The surface this nanobody covers is a patch of strands and neighboring loops on a DUF6318 domain-containing protein from Nocardioides. All structures and outcomes here come from computation, not experiment.

Target: MVVRRWVAAALCLPLLALSACSDDEPNAKDEPSPSVTMPSSSTSPSESTTPVPITAPTMPAAAEGSGDKAAQAFARYWVAMVNYAQETGDTEPLKALHSEKCTPCSSGVEAVDEGYANGKSMVGGQYKITSLKAVDTDQPSVRMIGLVVHATRQKKLDRQGRVLSSTPPGYRGFRLYLRKYSGEWAVGWLEVNGG

Starting nanobody, numbered sequentially: EVQLVESGGGLVQPGGSLRLSCAASGFTFDDALMSWVRQAPGKGLEWVSYIFGYIDLINYADSVKGRFTISRDNSKNTLYLQMNSLRAEDTASYYCARSNGERPGEVVWGQGTLVTVSS

This is the structural model for those sequences.
């Protein structure tokens, strides 16, 4: 009848330094950093005294037709859904906008899922559309929407809220190939600029 | 190997004009999101303009709208910046940049070309 206890020294240690291209303080004046000052609409903050629950965007009535204006409205809705998924980690509504055959779409969803796996999270990375244009294709059933967004800085955080990585703000270009499946718009294919 | 080479900088009086060129190689130029970025002496980088190829979506910083024009010639793999009505505050090194849409933090830069606007 003797009580033994052991002290577990849990040493939960970081994490290697950030990877990739996160160090942008070179003191060098001859090497421009991609984290430059861009005209951006704020990433910030609203002063709210009462938290408002974040809910998935709903499809706007403007997207219900079948012409270029409806396709453009759906593209804006898709960007709002990307922002929702990145902010919350809830990727199911975004997946519902994609054809199952859209491999680039699935890769984007998987990146968000990984950002939230194992207690991780993401902040920032919000898209604001800066240009949008419908472009004819050789296939009347397919609308191509070209768009450019500004993405705010994105940080990936570990379970304790420490920064694992940081992606500077920047512009991204997309070509969305939209078509209707059983009367509903979906992204059939996605191209990201610059390979 | 991706390469970007800027040219056309120089000394110009206020109200003057210059045209910058950026010769590109090593990637599919027609599809790219290309940008001009500048850095004034002792200051940070400032985005100036982009053009998204194939569909030619174009935008400008407010500080240059109406004075600067971005364009491209796909047959020469060349990006241009026409700069008119130049002001002293346009003095900077001008860089052409290719944004990587899959990794926005991975930007390829040229060496820059210096524009000096002075009497």
């Amino acid at each position: 009848m003797v009580v033994r206890r052991w002290v577990a020294a849990a040493l939960c240690l970081p994490l290697l330094a950030l990877s990739a291209c996160s160090d942008d303080e070179p003191n060098a004046k001859d090497e421009p950093s991609p984290s430059v000052t861009m005209p951006s609409s704020s990433t910030s903050p609203s002063e709210s005294t009462t938290p408002v629950p974040i809910t998935a965007p709903t499809m706007p009535a403007a997207a219900e037709g079948s012409g270029d204006k409806a396709a453009q409205a759906f593209a804006r809705y898709w960007v709002a859904m990307v922002n929702y998924a990145q902010e919350t980690g809830d990727t199911e509504p975004l997946k519902a906008l994609h054809s199952e055959k859209c491999t680039p779409c699935s890769s984007g969803v998987e990146a968000v899922d990984e950002g939230y796996a194992n207690g991780k999270s993401m902040v920032g990375g919000q898209y604001k559309i800066t240009s949008l244009k419908a472009v004819d294709t050789d296939q009347p059933s397919v609308r191509m929407i070209g768009l450019v967004v500004h993405a705010t800085r994105q940080k990936k955080l570990d379970r304790q809220g420490r920064v694992l990585s940081s992606t500077p703000p920047g512009y991204r270009g997309f070509r969305l190939y939209l078509r209707k499946y059983s009367g509903e718009w979906a992204v059939g294919w996605l191209e990201v600029n610059g390979g | 190997e991706v390469q970007l080479v800027e040219s056309g900088g120089g000394l110009v009086q206020p109200g003057g004009s210059l045209r910058l060129s950026c010769a590109a190689s090593g990637f599919t130029f027609d599809d790219a999101l290309m940008s001009w970025v500048r850095q004034a002496p002792g200051k940070g980088l400032e985005w100036v303009s982009y053009i998204f190829g194939y569909i030619d979506l174009i935008n400008y910083a407010d500080s240059v709208k109406g004075r600067f024009t971005i364009s491209r010639d796909n047959s020469k793999n060349t990006l241009y910046l026409q700069m008119n009505s130049l002001r002293a505050e346009d003095t900077a090194s001008y860089y052409c940049a290719r944004s990587n849409g899959e990794r926005p933090g991975e930007v390829v830069w040229g060496q820059g070309t210096l524009v000096t606007v002075s009497s």

Q: Binder G101 in CDR3 makes backbone hydrogen bonds to target R172 and N193, while E106 has no steady contact. What comes of G to L at position 101 with E to D at position 106?

A: Computed binding goes down sharply, leaving no reliable pose. Leucine may crowd the backbone pairing, though neither mutation is tested alone.

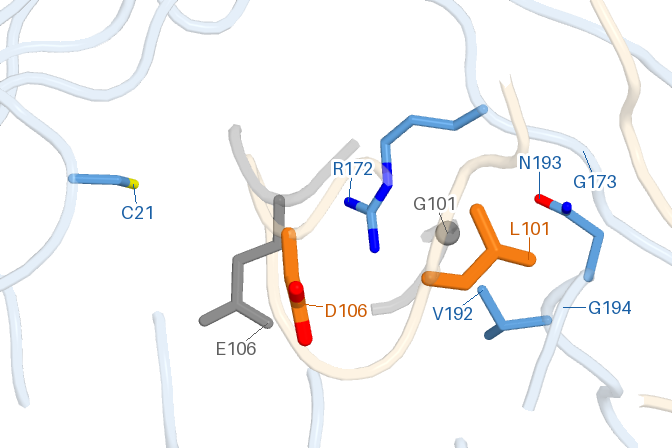
G to L at 101 and E to D at 106 near target R172 and N193, with old side chains gray, new ones orange and the target blue. Only one of the repeated predictions is pictured each time, with dashes for its possible hydrogen bonds; the text follows the consensus of the predictions, so the two can differ.

Q: In CDR2, Y50 hydrogen-bonds to target T130 and S131 and rests against V148 and Y171. F52 lies on V148, G173 through R175, and N193. How about Y to I at position 50 with F to Y at position 52?

A: Computed binding goes far down, and the placement becomes uncertain. Losing the hydroxyl at 50, or adding one at 52, could be responsible.

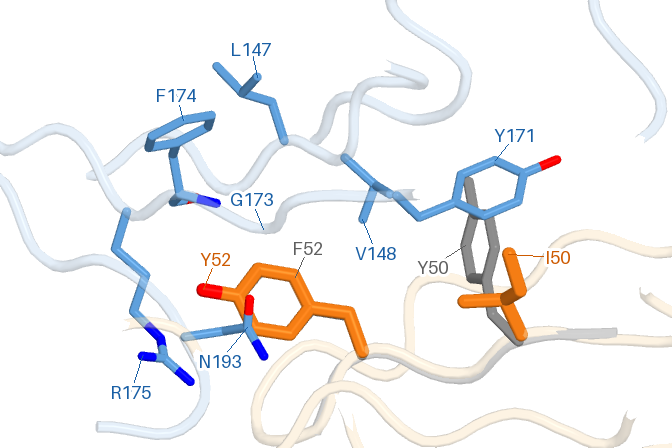
Y to I at 50 and F to Y at 52, beside target V148, Y171 and F174.

Q: Binder L57 in CDR2 sits against target S131, K133 and G146 through V148. What does L to Y at position 57 do?

A: It sends computed binding steeply down, with no dependable pose. The ring is probably too large for this spot.

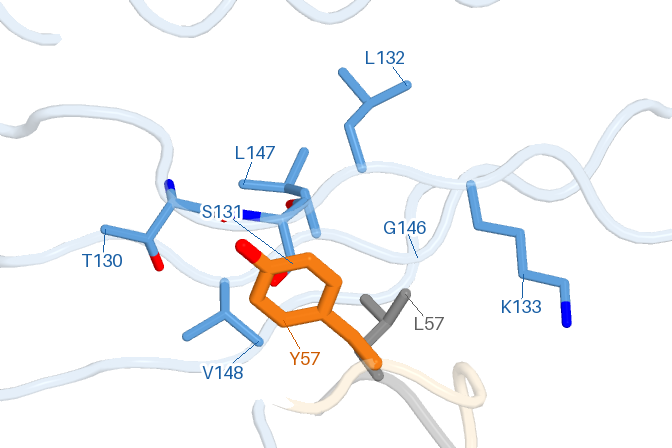
L to Y at 57, by target S131, K133 and V148.

Q: Neighboring G53 only grazes target R175. What if L to Y at position 57 comes with G to M at position 53?

A: Again computed binding goes far down, without a clear pose. Tyrosine does this alone, so we learn little about methionine.

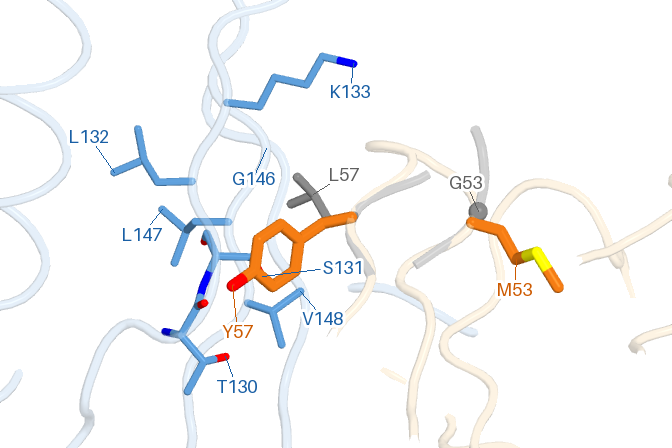
L to Y at 57 with G to M at 53, near target K133 and V148.

Q: In CDR3, P104 leans on target T167, and G105 brushes T167 and P168. What follows P to A at position 104 with G to R at position 105?

A: Computed binding goes down heavily, and no convincing pose emerges. Proline and glycine may help shape this loop.

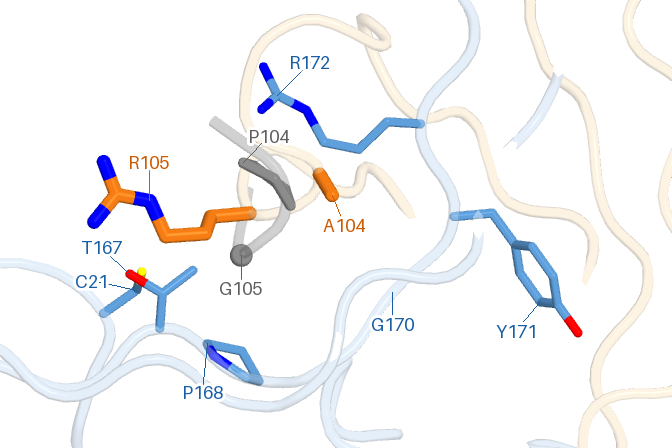
P to A at 104 and G to R at 105, near target T167 and P168.

Q: A32 in CDR1 skims target G194, and G101 bonds through its backbone to R172 and N193. How does A to R at position 32 fare with G to S at position 101?

A: Computed binding goes up, making this variant the running best. In a shifted pose, binder R32 meets N193 and hydrogen-bonds to the G194 backbone. S101 keeps the backbone pairing with N193 and adds side-chain bonds to the backbones of G173 and N193. Either mutation could help by engaging exposed backbone.

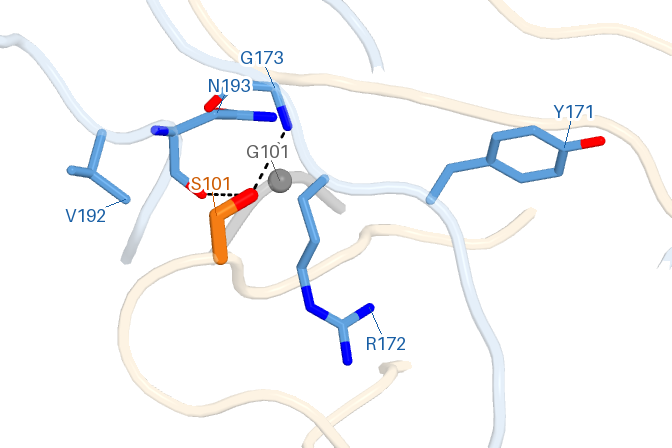
G to S at 101, beside target R172, G173 and N193.

Q: Binder D31 in CDR1 forms a salt bridge and a backbone hydrogen bond with target R175, and Y50 still holds T130 and S131. What about D to E at position 31 with Y to R at position 50?

A: The variant has much lower computed binding and no trustworthy pose. Glutamate preserves the charge, so arginine seems the likelier cause.

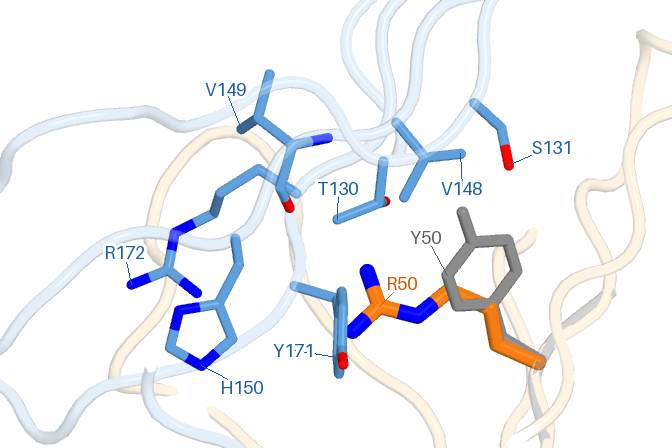
Y to R at 50, among target T130, S131 and Y171.

Q: L57 lies against target S131, K133, G146 and V148. What happens with L to S at position 57?

A: Computed binding goes down a long way. Serine hydrogen-bonds to S131, but leucine's packing disappears, and as the pose moves, binder L33 loses Y171 and R172. With the tyrosine result, this suggests a site suited to a medium-sized hydrophobic side chain.

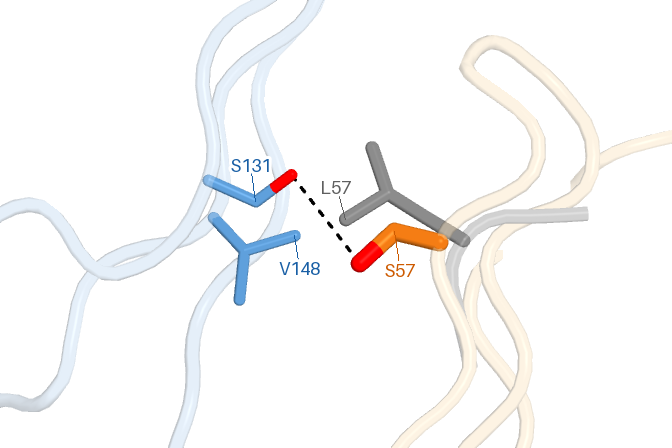
L to S at 57, with target S131 and V148 and the old binder overlaid on the new pose.

Q: L33 in CDR1 touches target V148, Y171 and R172, and its backbone bonds to N193. Where does L to P at position 33 lead?

A: Computed binding goes sharply down, with no settled pose. Proline lacks both leucine's reach and a backbone NH, and either could matter.

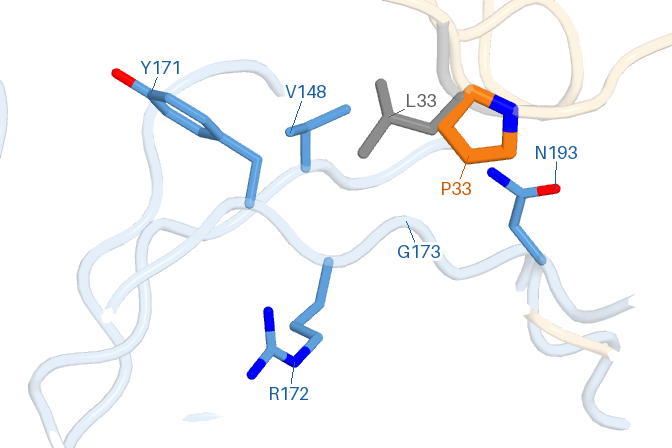
L to P at 33, near target V148, Y171 and N193.

Q: Y54 in CDR2 has slight contact with target R175, as S99 in CDR3 does with Y171 and N193. What do Y to D at position 54 and S to H at position 99 bring?

A: Up goes computed binding, and both mutations join the running best. H99 settles against Y171, while D54 only grazes R175. The pose shifts, giving binder I55 a backbone bond to K133 and costing binder D31 its salt bridge. Ring packing or a negative charge near R175 might explain the gain.

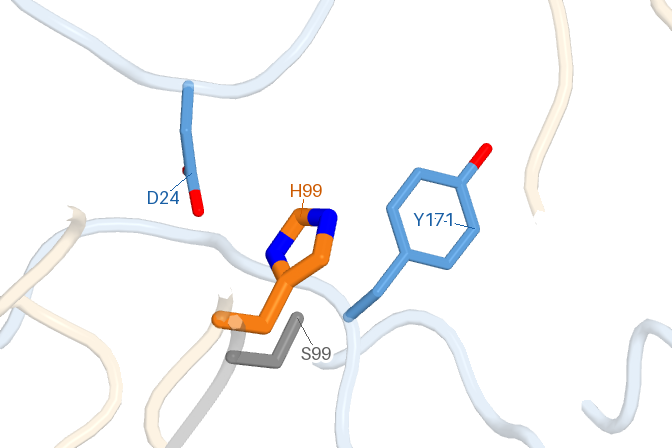
S to H at 99, with target D24 and Y171.

Q: Y50 bonds to target T130 and S131, and S101 to the R172, G173 and N193 region. What results from Y to F at position 50 with S to F at position 101?

A: Computed binding goes down steeply, and the pose is unresolved. Both positions lose a hydrogen-bonding hydroxyl, and the ring at 101 may also be too bulky.

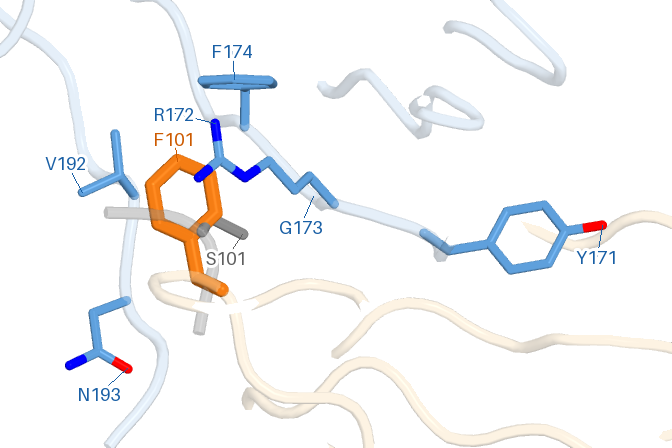
S to F at 101, beside target R172, G173 and N193.

Q: Y50 also rests its ring on target V148 and Y171. What does Y to R at position 50 do alone?

A: That suffices to send computed binding far down, with no credible pose. Arginine can hydrogen-bond, but probably replaces the ring's packing poorly.

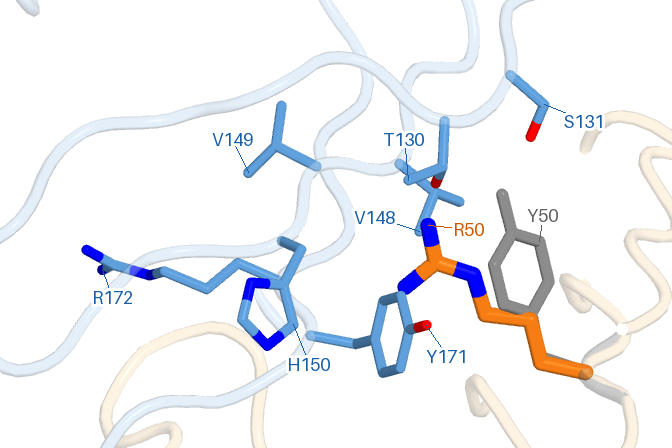
Y to R at 50, overlaid on the earlier pose near target S131, V148 and Y171.

Q: Binder R32 lies against target N193, and Y50 spans T130, S131, V148 and Y171. How about R to Q at position 32 with Y to K at position 50?

A: Computed binding goes down markedly, and no firm pose appears. Lysine likely shares arginine's difficulty at 50, leaving glutamine's effect unknown.

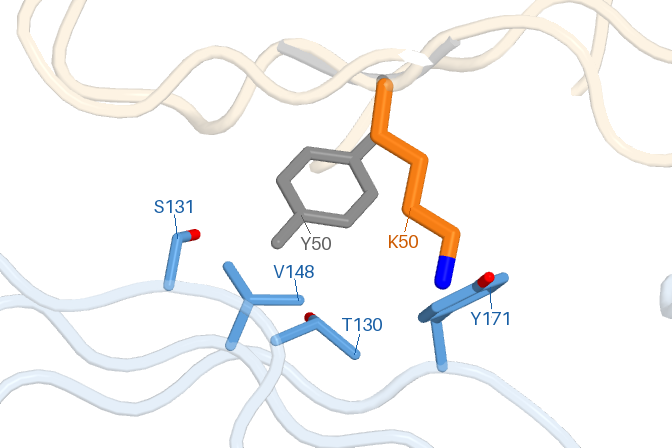
Y to K at 50, near target T130, S131 and Y171.

Q: F52 covers target V148 and G173 through R175. What comes of F to L at position 52?

A: Computed binding goes a long way down. Leucine touches V148, G173 and N193 but misses F174 and R175, and in the shifted pose binder W47 loses Y171. The broad, flat ring seems to matter beyond being hydrophobic.

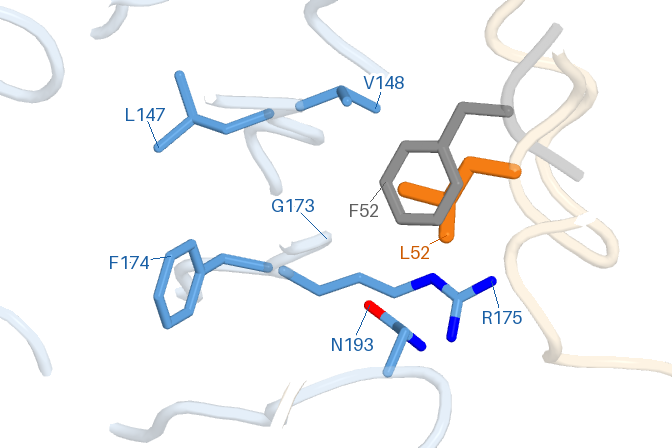
F to L at 52, by target V148, F174 and R175.

Q: V107 in CDR3 has no lasting target contact. What happens with V to T at position 107?

A: Computed binding goes up, and the mutation is kept. Threonine resembles valine in shape but has a hydroxyl, which bonds to target E31. The pose shifts, and binder framework residues V37 and L45 meet target P32, with L45 also reaching K29. The new bond may help hold this target loop against the nanobody.

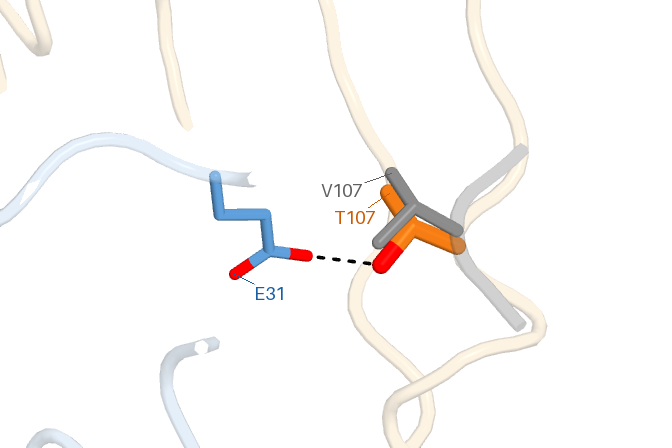
V to T at 107 with target E31, the old binder overlaid on the new pose.

That variant is the overall best, with predicted binding far above the start. It carries R32, D54, H99, S101 and T107, and in its confidently modelled interface D54 forms a salt bridge with target R175.

Final nanobody: EVQLVESGGGLVQPGGSLRLSCAASGFTFDDRLMSWVRQAPGKGLEWVSYIFGDIDLINYADSVKGRFTISRDNSKNTLYLQMNSLRAEDTASYYCARHNSERPGETVWGQGTLVTVSS

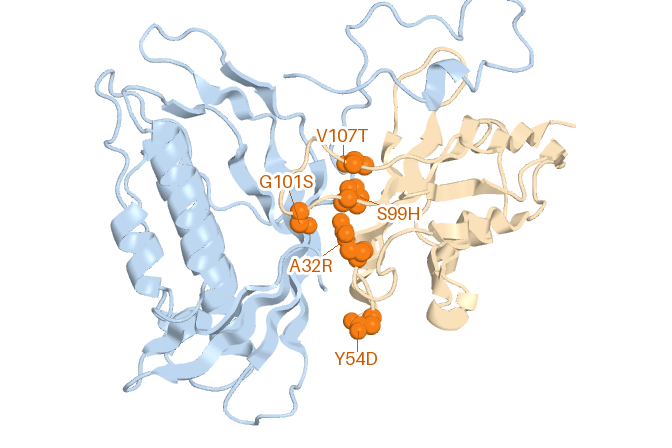
The final complex, target pale blue and binder pale orange, with changed side chains as orange spheres.

So what does this target want? The predictions favor a packed core on the strands around target V148: binder Y50 with its ring and hydroxyl, a flat aromatic F52, and leucines at 33 and 57. Around that core they favor a hydroxyl at 107 for target E31. They also support R32 with a small, polar S101 near target N193, and an acidic D54 near R175 with H99 against Y171, though each was tested only as a pair.

They argue against positive charge at 50, proline at 33, leucine at 52, and tyrosine or serine at 57. More tentatively, they discourage bulk at 101 and replacing P104 and G105 together.